Target, the BPSL0067 family protein from Snodgrassella alvi: MPYIADLKTVEKIVAENDNLIASNLKKNGTWVGESRECVAVVKHFTKVGQTTNWKKGARVKENTRIQPGTAIATFNSNGKYYGHAAIYVSQTAIAITVYDQWNDTPLHTRQIKFKGHGYPANDGDQFYVIE

Starting antibody Fv, heavy and light variable domains: VH: DVQLQESGPSLVKPSQTLSLTCSVTGDSIAGKIWSWIRKFPGNRLEYMGYVFDKDDTYYNPSLKSRISITRDTSKNQYYLDLNSVTTEDTATYYCANIELDYWGQGTLVTVSA VL: DIVLTQSPATLSVTPGNSVSLSCRASQSVDAYLHWYQQKSHESPRLLIKFASTLASGIPSRFSGSGSGTDFTLSINSVETEDFGMYFCQQYRGDLLTFGGGTKLEIK

Folding the sequences together gives this model.
Amino acid sequence: MPYIADLKTVEKIVAENDNLIASNLKKNGTWVGESRECVAVVKHFTKVGQTTNWKKGARVKENTRIQPGTAIATFNSNGKYYGHAAIYVSQTAIAITVYDQWNDTPLHTRQIKFKGHGYPANDGDQFYVIE
Amino acid sequence: DVQLQESGPSLVKPSQTLSLTCSVTGDSIAGKIWSWIRKFPGNRLEYMGYVFDKDDTYYNPSLKSRISITRDTSKNQYYLDLNSVTTEDTATYYCANIELDYWGQGTLVTVSA
Amino acid sequence: DIVLTQSPATLSVTPGNSVSLSCRASQSVDAYLHWYQQKSHESPRLLIKFASTLASGIPSRFSGSGSGTDFTLSINSVETEDFGMYFCQQYRGDLLTFGGGTKLEIK
């Protein structure tokens, strides 16, 4: 079963932080959860639990049935969480729109291109629904 | 709410470079994909390309040798440069997000001697 | 390039009647197709996203259907503010392309 956040609460924080980032004031933003790590977002806003228990669900790419607010993540070849986690917002043929955070950037709106380069966090092809 | 506003010259001479600025408010341009589109006389729309990151751009193949799309996240602006323009580049130019659901109001650029 | 062919080029309608506008793609775009309205001196306005999803703030008299290569925009009970240009736009390919447009005008 997918885990879905209440987007109203997420969006208020994101809107303020997006404006701070646009003004070169990202250090003044708000990180959510128990750490500044990406997984803290989905743990804070949903009931996903510990990453060791996360299961690889449906692929995000071309999946129009994913509800906005759904927790998504990247997984390794063994089907275990590895890489990045985010809150799904929407997608186009080019990119996924998410809300995510990491150590140097607070919770914000980001687009993750399909056929991306480098880390899994930057490749939309590698994202799946957390179940 | 996200708002986009084009700015730049309304008249450019043939062989010169057409340079436009899109100013974005209500959202950060960092980590997102931003587009330029133009509309020719006669209502034909053409997607020109996008910028995502410093070196992550896409250009319409018909424009590839002449177009550059860049950004400045400190100003929350992104830019269009179209080199070696001719009268056939006369159009209304729009900036927009990648979803093409937020558009600027458009700016008419005339290329004329 | 994926070519989008819109028909008819011009559609005359009496307000209150319903119309359908056609968009055909030269190859499958799955459901990656948007519909836009553009009135004189305005920016394009997104009506339908992903072939059939009504965009925020758009009246329910607008609807979209189709997938693959054949798409339809329907306007139920056309109102006077609906007259103007309508464009389809695909985003399946690397290059985003637009149809040539249908002009909706008063009969």
């Amino acid at each position: 079963m997918p885990y879905i956040a209440d987007l109203k609460t997420v969006e208020k924080i994101v809107a303020e932080n997006d404006n701070l980032i646009a003004s070169n004031l990202k250090k003044n933003g708000t990180w959510v959860g128990e750490s500044r790590e990406c997984v803290a977002v989905v743990k804070h806003f949903t009931k996903v639990g510990q990453t060791t228990n996360w299961k690889k669900g449906a692929r995000v790419k071309e999946n129009t049935r994913i509800q906005p607010g759904t927790a998504i993540a990247t997984f390794n070849s063994n089907g275990k969480y590895y890489g990045h986690a985010a809150i799904y917002v929407s997608q186009t043929a080019i990119a996924i729109t998410v809300y995510d955070q990491w150590n140097d950037t607070p919770l914000h709106t980001r687009q993750i291109k399909f056929k991306g380069h480098g880390y899994p966090a930057n490749d939309g092809d590698q994202f799946y629904v957390i179940e | 709410d996200v708002q986009l506003q084009e700015s730049g010259p309304s008249l450019v001479k043939p062989s010169q470079t057409l340079s436009l600025t899109c100013s974005v408010t209500g959202d950060s341009i960092a980590g997102k994909i931003w587009s330029w589109i133009r509309k020719f006389p006669g209502n034909r729309l053409e997607y020109m390309g996008y910028v995502f990151d410093k070196d992550d751009t896409y250009y319409n193949p018909s424009l590839k040798s002449r177009i550059s799309i860049t950004r400045d996240t400190s100003k929350n602006q992104y830019y269009l440069d179209l080199n070696s323009v001719t009268t056939e580049d006369t159009a209304t130019y729009y900036c927009a997000n990648i979803e093409l659901d937020y558009w600027g109001q458009g700016t008419l650029v005339t290329v004329s001697a | 390039d994926i070519v989008l062919t819109q028909s008819p080029a011009t559609l005359s309608v009496t307000p209150g009647n319903s119309v359908s506008l056609s968009c055909r793609a030269s190859q499958s775009v799955d459901a990656y197709l948007h519909w836009y309205q553009q009135k004189s001196h305005e920016s394009p306005r997104l009506l339908i996203k992903f072939a059939s999803t009504l965009a925020s703030g758009i009246p329910s008299r607008f609807s979209g259907s189709g997938s693959g290569t054949d798409f339809t925009l329907s306007i139920n009970s056309v109102e006077t503010e609906d007259f103007g240009m309508y464009f389809c736009q695909q985003y399946r390919g690397d290059l985003l392309t637009f149809g040539g447009g249908t002009k909706l005008e008063i009969k």

Residues are numbered sequentially along each chain. Antibody residues are marked heavy or light, and all others belong to the target. All structures and binding effects described here are computed, and none has been checked by experiment.

The site centers on the target strands carrying Thr92 and Gln111, together with nearby loops. In the starting design, heavy CDR-H1 runs alongside Thr109 and Gln111 and reaches a helix at Ile21 and Ala22. CDR-H2 meets Lys113, and CDR-H3 meets Thr92, Ile94, Thr97 and Gln111. The light chain covers Glu62, Thr64, Thr92 and Ala93. Each step is compared with the template, meaning the best design so far.

## Step 1: heavy 98

With aspartate in place of heavy Ile98 in CDR-H3, predicted affinity falls sharply. The isoleucine rests against Ile94, whereas the variant cannot be placed on the target with confidence. A carboxylate is costly to strip of water and is probably a poor partner for that nonpolar side chain. The starting design remains the template.

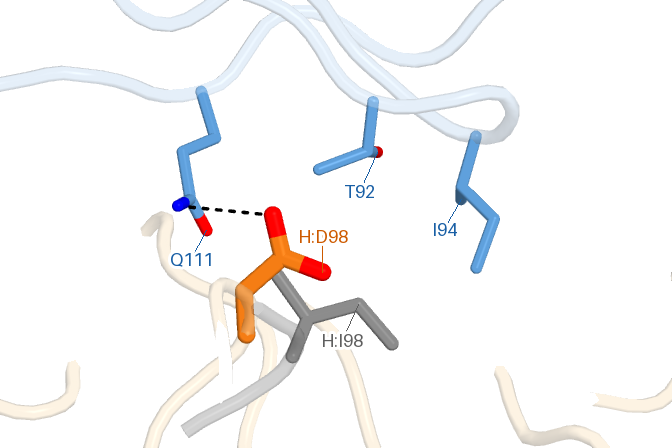
Aspartate in place of heavy Ile98 near Thr92, Ile94 and Gln111, with the old side chain gray, the new one orange and target residues blue. Each close-up shows one of several predicted models, with close polar atoms joined by dashes; the text follows the consensus of the predictions, so the two can differ.

## Step 2: heavy 33 and 52

Threonine in place of heavy Ile33 (CDR-H1) and tyrosine in place of heavy Phe52 (CDR-H2) are together expected to hurt binding greatly. Both original side chains lie against Lys113, and the backbone of heavy Ile33 hydrogen-bonds to Gln111. The variant yields no reliable binding arrangement. Each replacement adds a hydroxyl beside the lysine's hydrocarbon stem, but this step cannot separate their effects. Neither is kept.

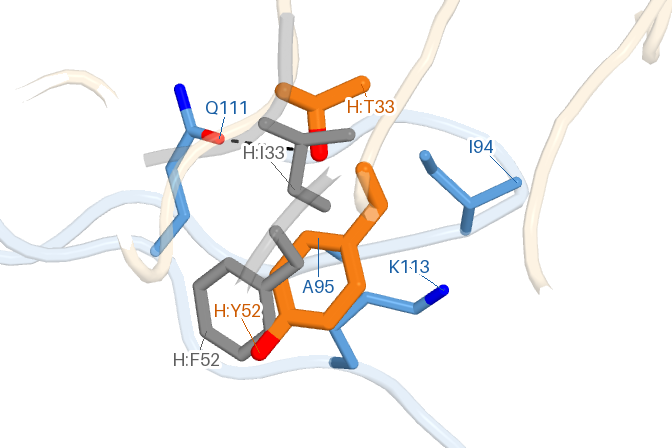
Threonine in place of heavy Ile33 and tyrosine in place of heavy Phe52, with Ile94, Ala95, Gln111 and Lys113.

## Step 3: heavy 28 and 33

When CDR-H1 takes threonine in place of heavy Ser28 and methionine in place of heavy Ile33, the modelled interaction gets much weaker. The serine touches Ile21 and Ala22 in the template, and the variant's position is too uncertain for contacts to be assigned. Threonine might crowd the helix, or the long, flexible methionine might fit beside Lys113 less well than the branched isoleucine. The template is unchanged.

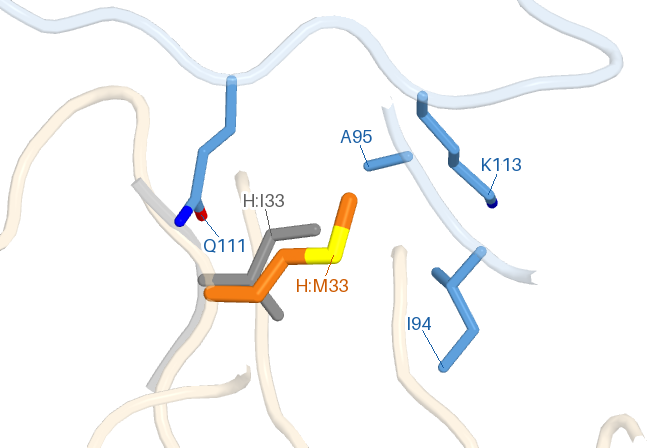
Methionine in place of heavy Ile33, with Ile94, Ala95, Gln111 and Lys113.

## Step 4: heavy 31 and 52

With glutamine in place of heavy Gly31 (CDR-H1) and tyrosine in place of heavy Phe52, predicted affinity rises. The glycine offers only a main-chain hydrogen bond to Gln111. Glutamine preserves it, lies against Trp102 and Arg110, and hydrogen-bonds to His108. The tyrosine stays against Lys113 and bonds to the backbone of Gln111, while heavy Tyr50 loses its hydrogen bond to Lys113.

Both replacements add contacts, so the gain belongs to the pair. Tyrosine is evidently tolerated here, which casts suspicion on the threonine in step 2. This design becomes the template.

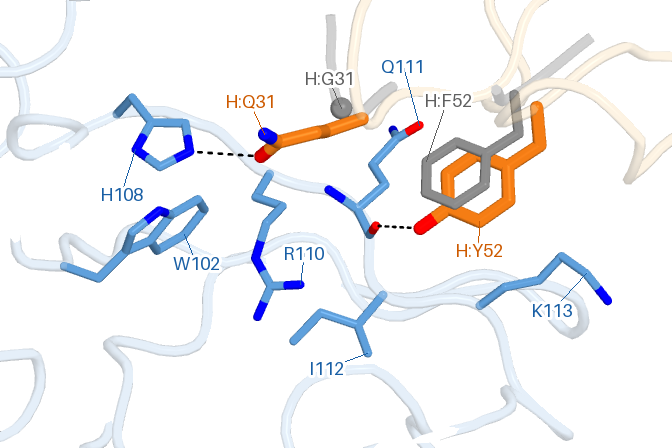
Glutamine in place of heavy Gly31 and tyrosine in place of heavy Phe52, with Trp102, His108, Arg110, Gln111 and Lys113.

## Step 5: light 32 and 92

Arginine in place of light Tyr32 (CDR-L1), combined with aspartate in place of light Arg92 (CDR-L3), decreases predicted affinity steeply. In the current template, the tyrosine sits against Thr64 and light Arg92 forms a salt bridge with Glu62. No dependable complex emerges for the variant. Aspartate would set a negative charge opposite Glu62, and the loss of the aromatic ring may add to the cost. Both replacements are dropped.

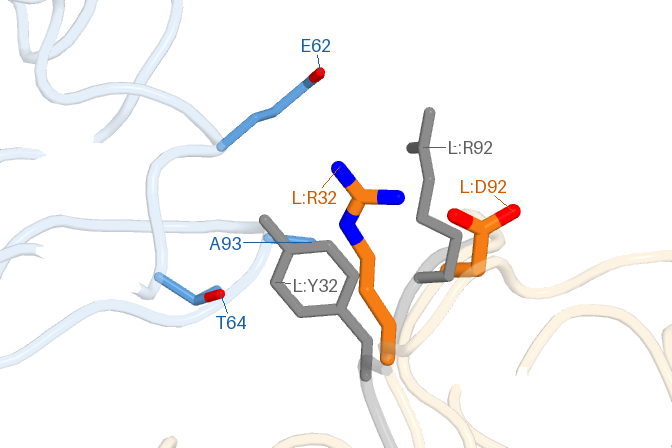
Arginine in place of light Tyr32 and aspartate in place of light Arg92, with Glu62, Thr64 and Ala93.

## Step 6: heavy 52 and light 92

For asparagine in place of heavy Tyr52 and glutamine in place of light Arg92, the modelled interaction gets far weaker. The variant's placement is again unresolved. Asparagine lacks the ring that covers Lys113 and is probably too short to copy the tyrosine's bond to the Gln111 backbone. Neutral glutamine cannot form the salt bridge with Glu62. Either loss could matter, and the template stands.

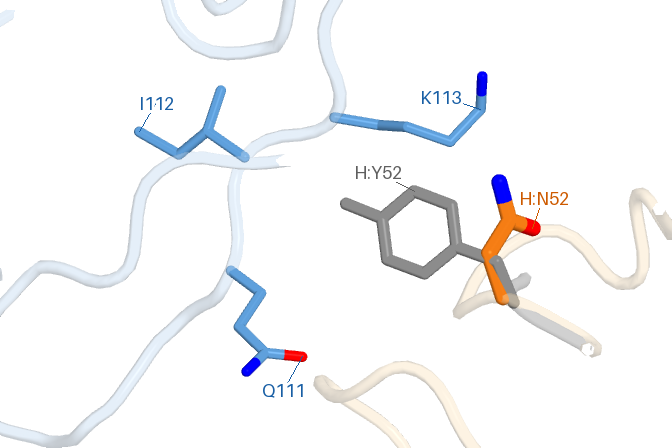
Asparagine in place of heavy Tyr52, laid onto the template's pose, with Gln111, Ile112 and Lys113.

## Step 7: heavy 52 and light 52

Phenylalanine in place of heavy Tyr52, together with aspartate in place of light Ser52 (CDR-L2), is expected to help binding. The serine has no persistent target contact, whereas the aspartate forms a salt bridge with Arg65. The restored phenylalanine gives up the bond to the Gln111 backbone but lies against Gln111 and Lys113.

Elsewhere, heavy Tyr50 regains its hydrogen bond to Lys113, heavy Ile33 meets Ile94, and light Tyr91 trades Thr92 for Ile94. The new charge pair and the fuller cover of Ile94 are both plausible contributors. Both replacements enter the template.

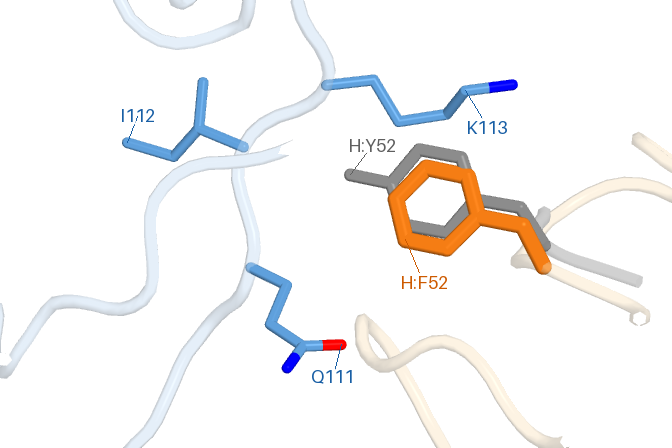
Phenylalanine in place of heavy Tyr52, with Gln111, Ile112 and Lys113.

## Step 8: heavy 98 and light 91

With asparagine in place of heavy Ile98 and phenylalanine in place of light Tyr91 (CDR-L3), predicted affinity falls a long way. Both original residues touch Ile94, and neither new one does. The asparagine hydrogen-bonds to Thr92 and lies against Gln111, while the phenylalanine contacts Thr92 instead of Ala93 and Ile94. The new polar bond apparently cannot make up for lost hydrophobic contact, in keeping with step 1. The pair is discarded.

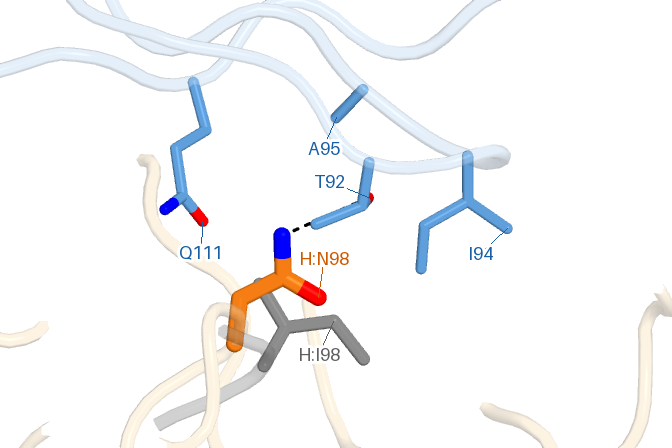
Asparagine in place of heavy Ile98, with Thr92, Ile94, Ala95 and Gln111.

## Step 9: light 31

Asparagine in place of light Ala31 in CDR-L1 increases predicted affinity. The alanine makes no lasting contact, while the asparagine hydrogen-bonds to Thr64. Its amide suits the polar threonine, and the gain likely comes from adding this bond without giving up another contact. The replacement is carried into the template.

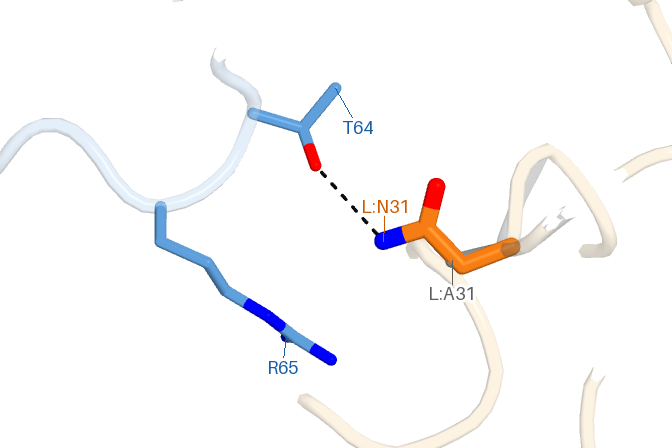
Asparagine in place of light Ala31, with Thr64 and Arg65.

## Step 10: heavy 26 and 31

With tyrosine in place of heavy Gly26 and isoleucine in place of heavy Gln31, both in CDR-H1, the modelled interaction gets weaker. Heavy position 26 only grazes Asp18 and Asn19, before and after. The isoleucine keeps the main-chain bond to Gln111 and lies against His108 and Arg110, but loses the hydrogen bond to His108 and the contact with Trp102. Those losses offer a likely explanation, although removing a glycine could also strain the loop. The template is retained.

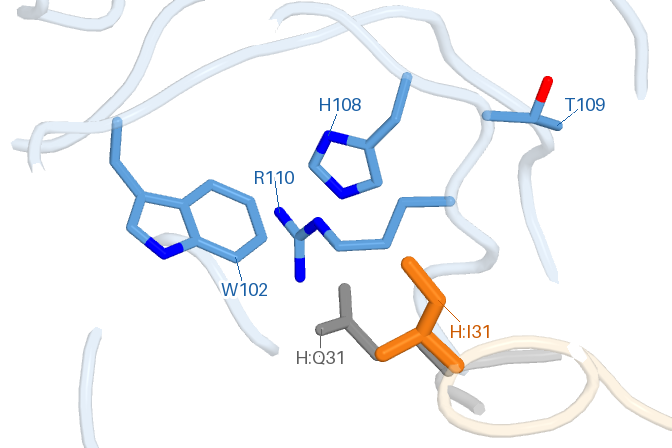
Isoleucine in place of heavy Gln31, with Trp102, His108, Thr109 and Arg110.

## Step 11: light 32

Predicted affinity decreases markedly with asparagine in place of light Tyr32. The tyrosine spans Thr64 and Ala93, whereas the asparagine holds no consistent contact. The broad ring seems to fill a space between target loops that the short amide leaves open. The tyrosine stays.

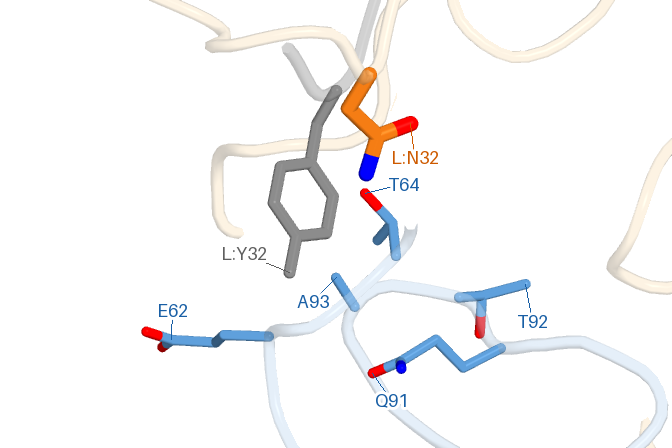
Asparagine in place of light Tyr32, with Glu62, Thr64, Thr92 and Ala93.

## Step 12: heavy 33

Asparagine in place of heavy Ile33 is expected to hurt binding severely. Its own contacts do not explain this, since it still touches Ile94 and Lys113, keeps the backbone bond to Gln111 and adds a further hydrogen bond to that residue. Its neighbors, however, lose ground: heavy Gln31 leaves Trp102, heavy Phe52 leaves Lys113, and heavy Tyr50 no longer bonds to Lys113.

Taken with the threonine and methionine variants, this suggests that isoleucine's shape and nonpolar surface help seat the surrounding residues. The replacement is not kept.

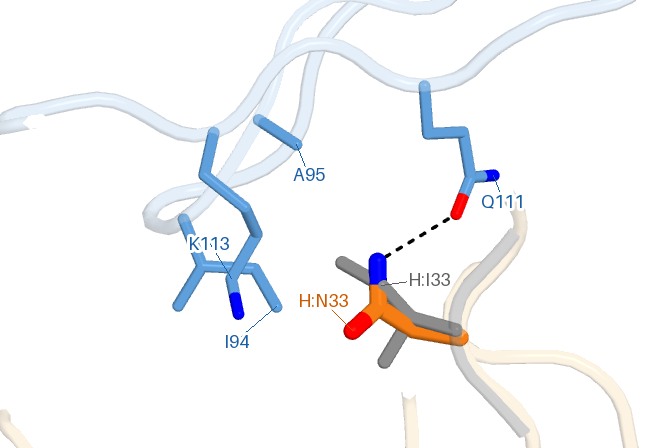
Asparagine in place of heavy Ile33, with Ile94, Ala95, Gln111 and Lys113.

## Step 13: heavy 98 and light 50

With valine in place of heavy Ile98 and arginine in place of light Phe50 (CDR-L2), predicted affinity falls substantially. The shorter valine only brushes Thr92, Ile94 and Gln111. Heavy Ile33 also loses Ile94, and light Tyr91 shifts from Ile94 to Thr92. The arginine touches Thr64 as the phenylalanine does. Heavy position 98 may therefore need isoleucine's reach as well as its hydrophobicity, though the added positive charge could share the blame. The template does not change.

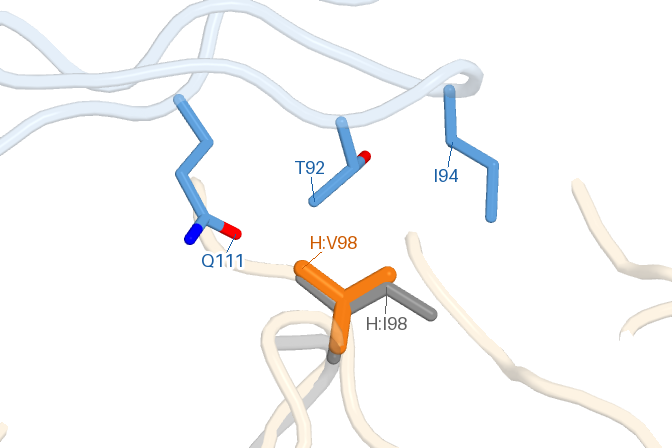
Valine in place of heavy Ile98, with Thr92, Ile94 and Gln111.

## Step 14: light 92

Serine in place of light Arg92 makes the modelled interaction weaker. The salt bridge with Glu62 disappears, and the serine makes only glancing contact with Ala93. Like the aspartate and glutamine tried earlier, it lacks the positive charge that appears to be useful here. The arginine is retained.

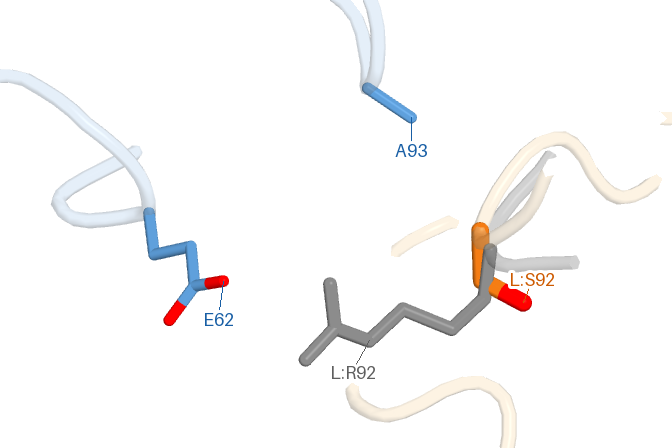
Serine in place of light Arg92, with Glu62 and Ala93.

## Final design and target preferences

The best design overall is the template from step 9: VH: DVQLQESGPSLVKPSQTLSLTCSVTGDSIAQKIWSWIRKFPGNRLEYMGYVFDKDDTYYNPSLKSRISITRDTSKNQYYLDLNSVTTEDTATYYCANIELDYWGQGTLVTVSA VL: DIVLTQSPATLSVTPGNSVSLSCRASQSVDNYLHWYQQKSHESPRLLIKFADTLASGIPSRFSGSGSGTDFTLSINSVETEDFGMYFCQQYRGDLLTFGGGTKLEIK

It differs from the start by glutamine in place of heavy Gly31, asparagine in place of light Ala31 and aspartate in place of light Ser52. Its predicted affinity is far higher, and its interface is modelled with confidence.

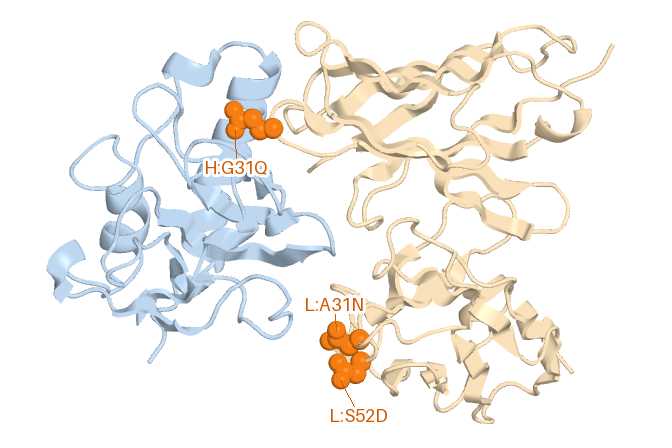
The whole final complex, with the target pale blue, the antibody pale orange and side chains that differ from the start as orange spheres.

The predictions favor a closely fitted nonpolar center, with heavy Ile33, heavy Ile98, heavy Tyr50 and light Tyr91 around Ile94. Beside it, Lys113 is met by an aromatic ring at heavy 52, a hydrogen bond from heavy Tyr50 and a salt bridge from heavy Asp56. The CDR-H1 backbone and heavy Glu99 bond to Gln111, and a large ring at light 32 spans Thr64 and Ala93.

Around this center, the models favor matched polar partners: glutamine at heavy 31 for His108, asparagine at light 31 for Thr64, a negative charge at light 52 for Arg65 and a positive one at light 92 for Glu62. They argue against shortening either central isoleucine or making it polar, even for a new hydrogen bond, and against giving up the ring at light 32 or the charge at light 92.